# Nanobody variants against a Burkholderia antitoxin

The target is the Antitoxin Xre/MbcA/ParS-like toxin-binding domain-containing protein from Burkholderia.

Target sequence: MNACRCGACRSDCMIKRLPDDVWNRLVSLVQQMVDESGEPEGFDARKWLCTWLHEEVPSLGWKKPVAYLDTTDGEALVIATLKSLQSGAYR

Starting nanobody, numbered sequentially: QLQLVESGGGLVQAGGSLRLSCTASGSSYRMGWFRQGPGKEREFVAVINVDLGFKYYVDSVKGRFTISRDNAKNTLYLQMNSLKSEDTAVYYCAAALGYYDDFGYWGKGTRVTVSS

Here is the predicted structure of the unmutated complex.
Amino acid sequence: MNACRCGACRSDCMIKRLPDDVWNRLVSLVQQMVDESGEPEGFDARKWLCTWLHEEVPSLGWKKPVAYLDTTDGEALVIATLKSLQSGAYR
Amino acid sequence: QLQLVESGGGLVQAGGSLRLSCTASGSSYRMGWFRQGPGKEREFVAVINVDLGFKYYVDSVKGRFTISRDNAKNTLYLQMNSLKSEDTAVYYCAAALGYYDDFGYWGKGTRVTVSS
């Protein structure tokens, strides 16, 4: 049960500990954001999200978003952080 | 070490069009265009999120300017239509290496002059 679900996150794969519903909610959100406002042709939401969840984010105190996904409040924070990319708040 | 080289500026009559290009020597997460008109501070024009494709424009250019990117060529474009004399400025390409970083890399600029 320790295999990385995203296939791209071998060495630091916190995603292997995510419930399917958490992972699927985040993938669906990113895909929806790109469909609404971005460039959906050729976009791989799973691959992108696997990379992004391991990036250090200033608004999270330079911690990785994946570290927040074990609680409901942390997931809400990650979702808000994702949505800020779409709204232009970080332009 | 990221280098940005703009081109495509010039003299154009009001109502005309120009396309600016910016070639980047490496990868970045956000790229944008800024401009500085005579006697003015540098102002934001447009930005694109490189991977996601999200775009944002200053209100004064919405519907007239289009930012786009050719990822294979690592080149950023600004298509400027229905140009006005107020668009006269030096246009700068800028890049940020992270989604949340300030723009830290800048080109030398390309001059656009819109005559009446």

All structures and shifts in binding are computational predictions, unconfirmed by measurement.

## Tyrosine 29 to methionine, glycine 53 to asparagine, tyrosine 100 to methionine

Computed binding for this variant is far weaker. In the parent, binder Tyr29 hydrogen-bonds to target Glu55, and binder Tyr100 to the backbone of target Thr81. Methionine lacks tyrosine's hydroxyl and may forfeit both bonds, but no reliable structure is available to show this.

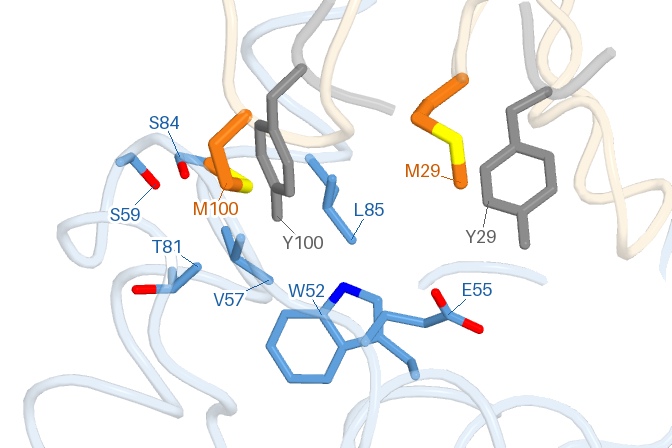
Tyrosines 29 and 100 to methionine near target Glu55 and Thr81, with old side chains gray, new ones orange and target residues blue. Dashes in these pictures mark polar contacts in a single prediction; only those that persist from model to model count as bonds in the text.

## Leucine 52 to tryptophan, lysine 55 to isoleucine

Built from the same parent, this variant is predicted to be much the weaker binder. Binder Leu52 normally rests against target Val34, Phe43, Trp48 and Leu85, while binder Lys55 forms a salt bridge with target Glu39. The new pose is uncertain, but tryptophan may crowd the hydrophobic patch, and isoleucine removes the charge.

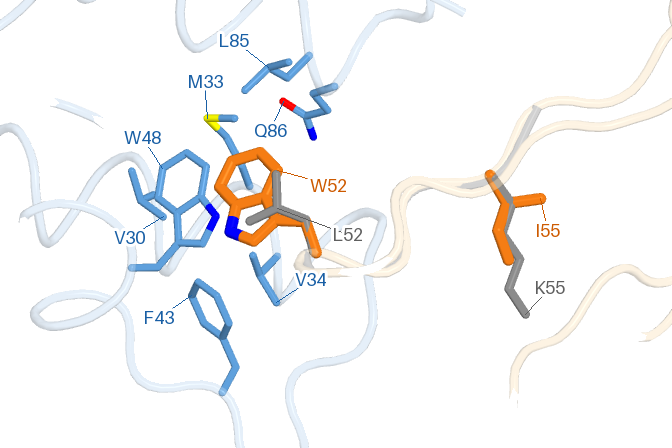
Leucine 52 to tryptophan and lysine 55 to isoleucine, overlaid on the parent's pose with target Val34, Phe43 and Trp48.

## Phenylalanine 54 to arginine

Predicted binding drops sharply with this single change. Binder Phe54 lies against target Met33, Val34, Ser37, Gly38, Leu85 and Gln86, spanning two helices. The arginine variant cannot be placed reliably, probably because a charge is costly to bury on this largely nonpolar surface.

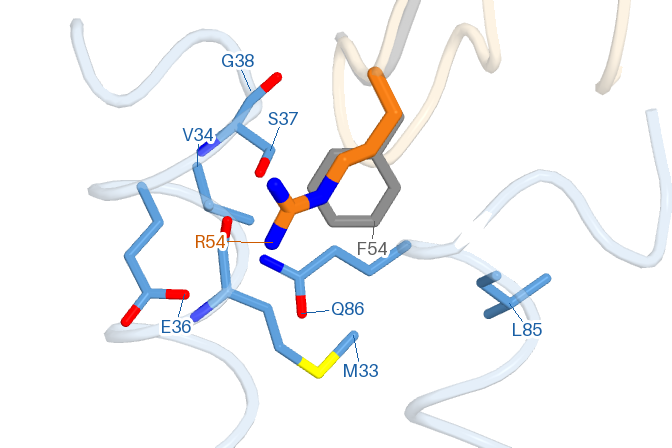
Phenylalanine 54 to arginine, overlaid on the parent's pose near target Met33, Val34 and Leu85.

## Leucine 52 to phenylalanine, tyrosine 56 to valine, tyrosine 99 to leucine

Modelled affinity worsens. The binder shifts, and its Phe52 keeps target Phe43 and Trp48 but loses Val34, Leu85 and a backbone hydrogen bond with Glu39. Binder Leu99 retains only target Leu85, whereas tyrosine also engaged Trp48 and Trp52. Binder Val56 adds only glancing contacts.

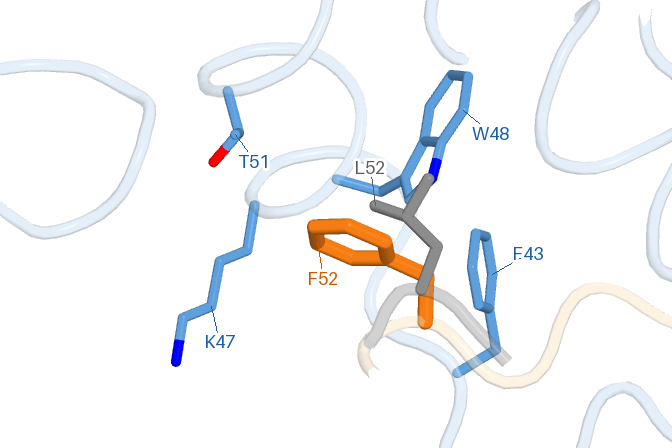
Leucine 52 to phenylalanine near target Phe43 and Trp48, with the parent overlaid on the new pose.

## Asparagine 49 to aspartate, glycine 53 to leucine, tyrosine 56 to tryptophan

Far weaker binding is computed for this combination, which yields no dependable pose. All three binder positions have little or no target contact in the parent, so the contacts do not explain the loss.

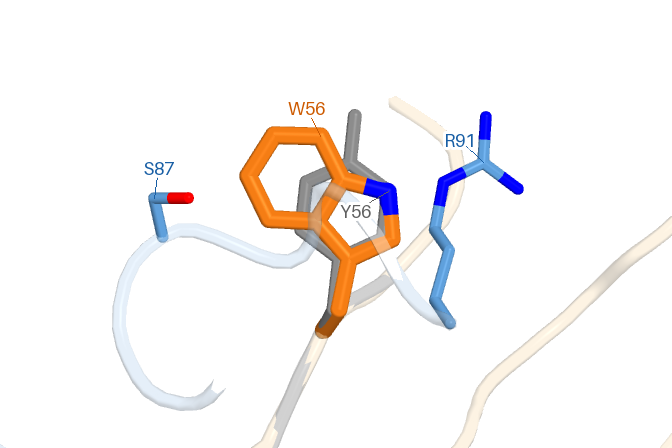
Tyrosine 56 to tryptophan, overlaid on the parent's pose near target Ser87 and Arg91.

## Asparagine 49 to valine

This variant is predicted to be the stronger binder and becomes the parent. Both side chains merely graze target Leu85. Elsewhere, binder Arg30 gains packing against target Tyr90, and binder Tyr100 against target Trp52 and Thr81. The branched, nonpolar valine may act indirectly by settling the binding loops.

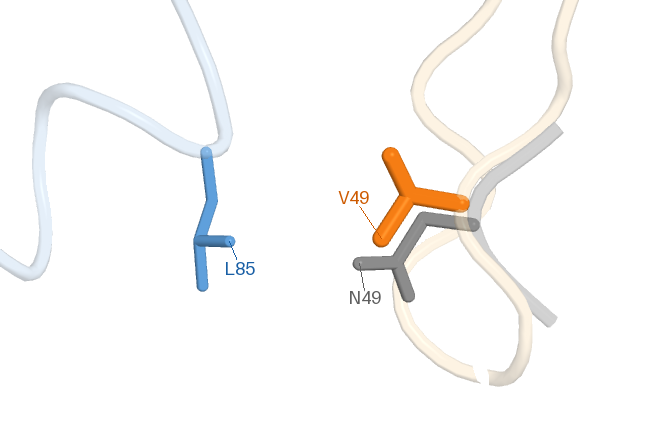
Asparagine 49 to valine beside target Leu85.

## Arginine 30 to asparagine, phenylalanine 54 to leucine

With these changes, expected binding falls steeply. Binder Asn30 loses arginine's hydrogen bond and packing with target Tyr90. The smaller binder Leu54 still meets target Met33, Ser37, Leu85 and Gln86, but misses Val34 and Gly38. Either loss could contribute.

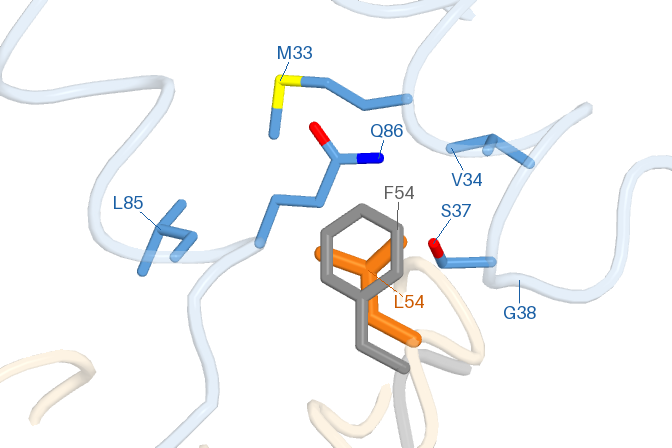
Phenylalanine 54 to leucine among target Met33, Val34, Gly38 and Leu85.

## Tyrosine 99 to threonine

Predicted affinity worsens greatly. Binder Tyr99 hydrogen-bonds to target Trp48 and lies against Trp48, Trp52 and Leu85. Threonine instead bonds to target Glu55, which binder Tyr29 releases. The new polar contact apparently cannot replace the ring's broad packing.

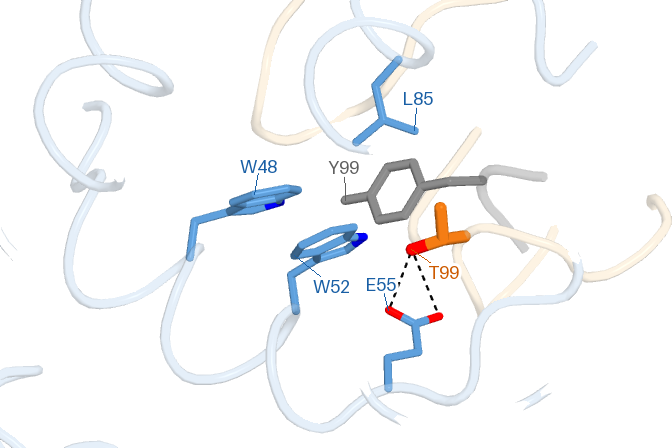
Tyrosine 99 to threonine near target Trp48, Trp52 and Glu55.

## Tyrosine 29 to aspartate, phenylalanine 54 to tyrosine, tyrosine 99 to lysine

The computed result is far weaker binding, without a trustworthy pose. Judging from the parent, binder Asp29 could repel target Glu55, while binder Tyr54 and Lys99 would bring a hydroxyl and a charge onto hydrophobic surfaces. These effects cannot be separated.

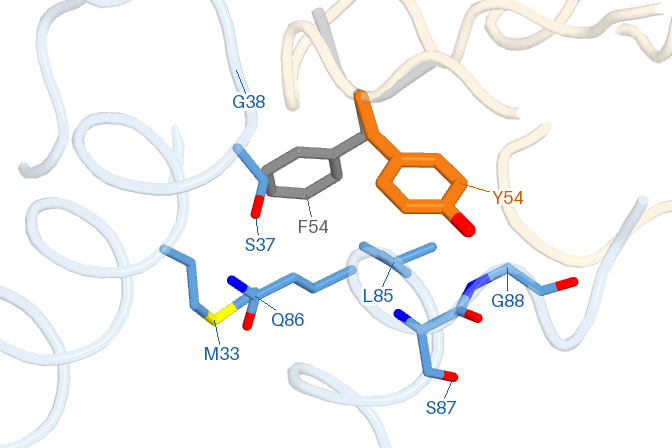
Phenylalanine 54 to tyrosine, overlaid on the parent's pose near target Met33, Ser37 and Gln86.

## Tyrosine 29 to tryptophan, leucine 52 to valine

This variant is modelled as a weaker binder than its parent. Binder Trp29 loses the hydrogen bond to target Glu55. Binder Val52 preserves most of leucine's contacts but falls short of target Leu85. Binder Tyr56 also loses bonds to the backbone of target Gln86 and Gly88.

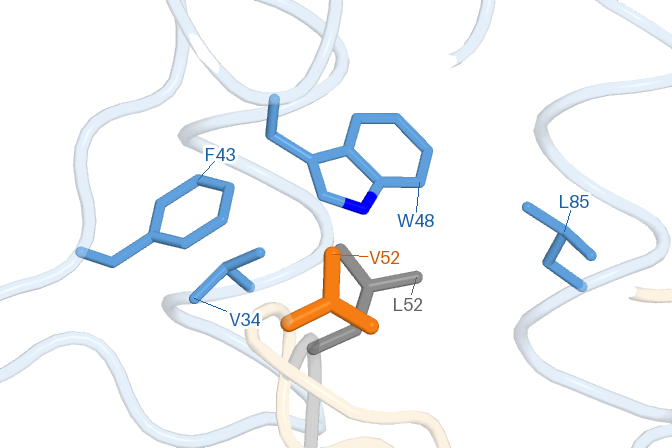
Leucine 52 to valine among target Val34, Phe43, Trp48 and Leu85.

## Tyrosine 29 to lysine, tyrosine 56 to threonine

Predicted binding rises, and both changes are carried forward. The contacts do not explain the gain. Binder Lys29 gives up target Glu55 and finds no steady partner. Binder Thr56 touches only target Gly88, whereas tyrosine hydrogen-bonded to the backbone from Gln86 to Gly88.

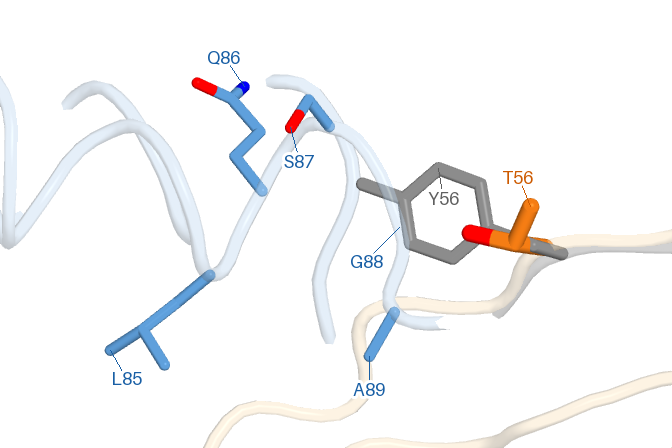
Tyrosine 56 to threonine beside target Gln86, Ser87 and Gly88.

## Aspartate 51 to phenylalanine, glycine 53 to tyrosine

Affinity is expected to worsen. Both binder positions make only marginal contact before and after. Between them, binder Leu52 loses its backbone hydrogen bond with target Glu39, and nearby binder Phe54 loses target Gly38, suggesting that the added rings distort the loop.

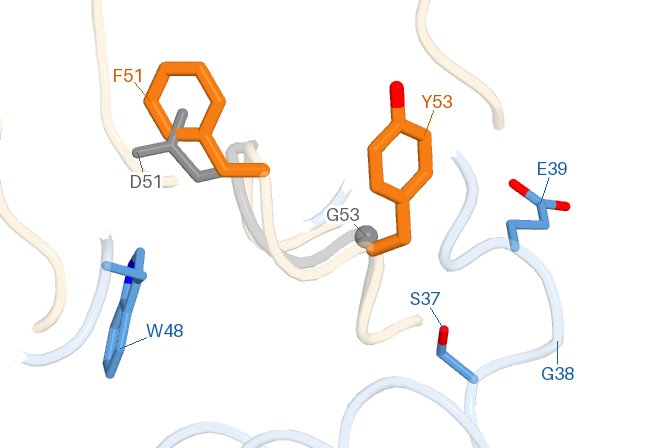
Aspartate 51 to phenylalanine and glycine 53 to tyrosine near target Ser37, Glu39 and Trp48.

## Leucine 52 to arginine

Computed binding is much weaker with arginine. Binder Leu52 packs against target Val34, Phe43 and Trp48, whereas Arg52 only brushes target Gly42 and Phe43 and loses the backbone bond with Glu39. The hydrophobic patch appears to exclude the charged side chain.

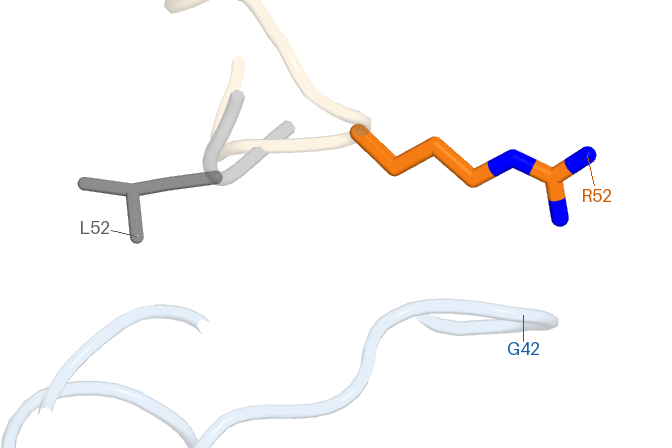
Leucine 52 to arginine near target Gly42, with the parent overlaid on the new pose.

## Arginine 30 to lysine, glycine 53 to leucine, tyrosine 100 to serine

This variant is predicted to be a far weaker binder, and its placement is uncertain. Of the three parent residues, only Tyr100 has extensive contacts, covering target Trp52, Val57, Pro58, Thr81 and Leu85. Serine is probably too small for that surface, although the other changes may also matter.

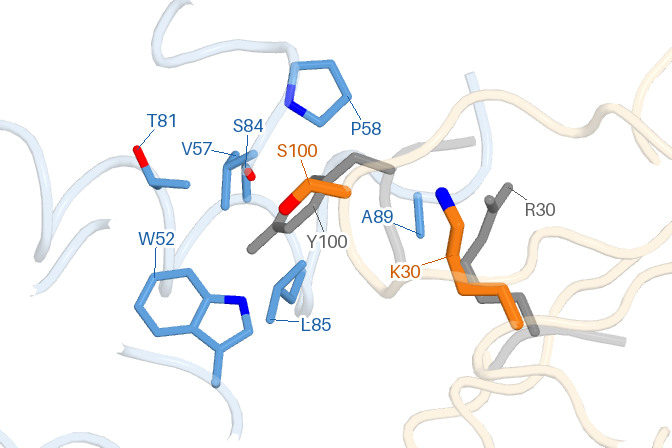
Tyrosine 100 to serine and arginine 30 to lysine, with target Trp52, Val57, Pro58 and Thr81.

## Threonine 56 to tyrosine, aspartate 102 to alanine, phenylalanine 103 to tyrosine

Modelled binding rises, making this variant the parent. Restored binder Tyr56 hydrogen-bonds to the backbone of target Gln86, Ser87 and Gly88. Binder Tyr103 turns a faint contact with target Arg91 into packing and a hydrogen bond to its backbone, while binder Ala102 loses aspartate's marginal contact there. The two hydroxyls plausibly help secure the target's C-terminal tail, though no change is tested alone.

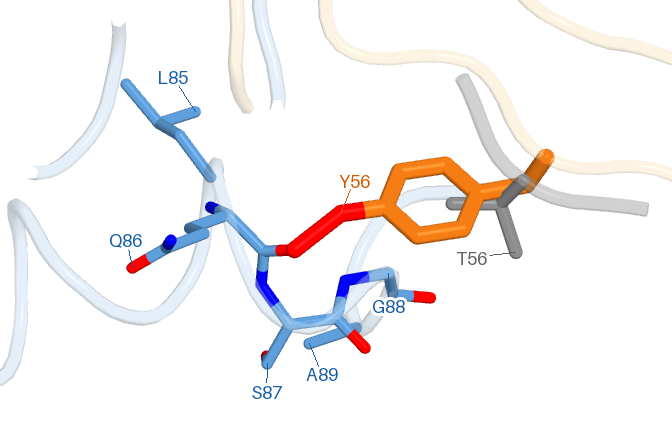
Threonine 56 to tyrosine beside target Gln86, Ser87 and Gly88.

## Leucine 52 to lysine

Predicted affinity worsens severely, and no reliable pose emerges. Binder Lys52 would place a charge where leucine meets target Val34, Phe43, Trp48 and Leu85. As with arginine, a long aliphatic stem seems unable to compensate for a charged tip.

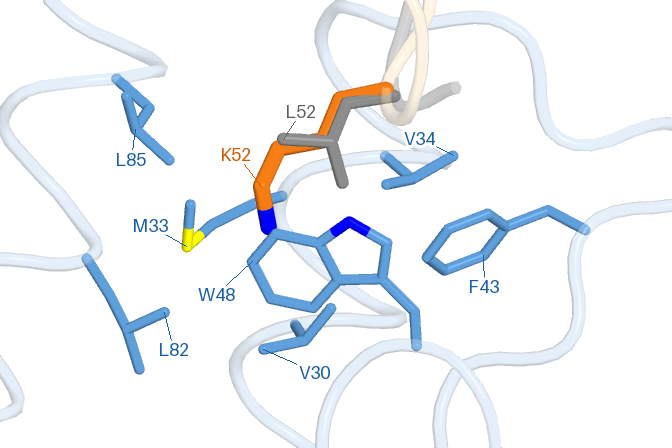
Leucine 52 to lysine, overlaid on the parent's pose among target Val34, Phe43, Trp48 and Leu85.

## Arginine 30 to tyrosine, leucine 52 to valine, lysine 55 to histidine

Much weaker binding is computed for these changes. The variant's structure is uncertain, but three interactions are at risk: binder Arg30's bonds to the backbone of target Tyr90 and Arg91, binder Leu52's hydrophobic packing, and binder Lys55's salt bridge with target Glu39. Histidine, being shorter and mostly neutral, is unlikely to sustain that bridge.

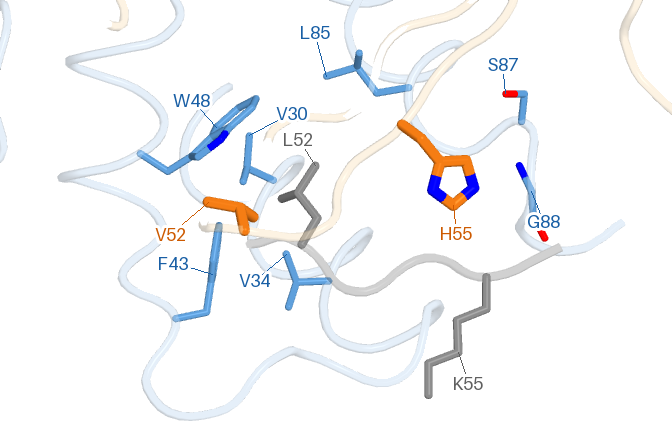
Leucine 52 to valine and lysine 55 to histidine, with target Val34, Phe43, Trp48 and Leu85.

## Isoleucine 48 to histidine, tyrosine 99 to tryptophan

Relative to the parent, this variant is expected to be the weaker binder. Binder His48 gains a hydrogen bond to target Glu39, which isoleucine scarcely reached. Binder Trp99 keeps tyrosine's packing partners but loses its bond to target Trp48. Binder Leu52 also loses target Leu85, so the larger ring may be displacing its neighbours.

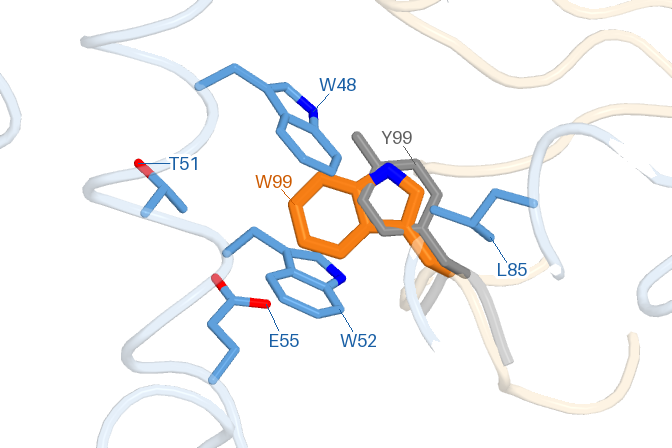
Tyrosine 99 to tryptophan among target Trp48, Trp52 and Leu85.

## Aspartate 51 to asparagine, tyrosine 99 to arginine

Predicted binding drops a long way, and the complex cannot be modelled with confidence. Binder Asp51 is peripheral in the parent, whereas binder Tyr99 sits against target Trp48, Trp52 and Leu85. Replacing that ring with a charge is the likelier cause, though it is not isolated.

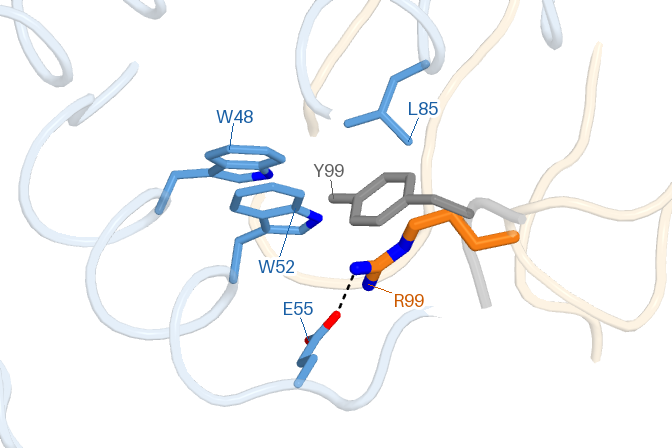
Tyrosine 99 to arginine near target Trp48, Trp52, Glu55 and Leu85.

## The final design and what the target favors

The best design overall is: QLQLVESGGGLVQAGGSLRLSCTASGSSKRMGWFRQGPGKEREFVAVIVVDLGFKYYVDSVKGRFTISRDNAKNTLYLQMNSLKSEDTAVYYCAAALGYYDAYGYWGKGTRVTVSS

It carries asparagine 49 to valine, tyrosine 29 to lysine, aspartate 102 to alanine and phenylalanine 103 to tyrosine, with position 56 back at tyrosine. Its interface is confidently modelled, and its predicted binding is far stronger than the starting nanobody's.

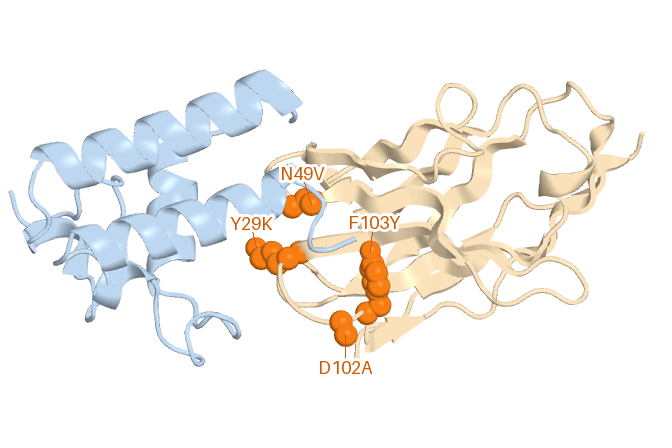
The final complex, with the target pale blue, the binder pale orange and side chains that differ from the start as orange spheres.

The predictions favor a hydrophobic core built from four binder residues. Leu52 fits target Val34, Phe43, Trp48 and Leu85, and Phe54 spans the helices bearing target Met33 and Leu85. Binder Tyr99 and Tyr100 combine ring packing around target Trp52 with hydrogen bonds, including those to target Trp48 and Thr81.

Around this core, they favor polar side chains: binder Lys55 opposite target Glu39, and binder Arg30, Tyr56 and Tyr103 along the backbone of the target's tail. Valine is preferred to asparagine at binder position 49, and position 29 needs no steady contact.

The predictions disfavor charge at binder positions 52 and 54, and a small polar residue at 99. Every variant that alters a core residue or enlarges binder Gly53 fares worse, although most carry several changes and Gly53 is never changed alone.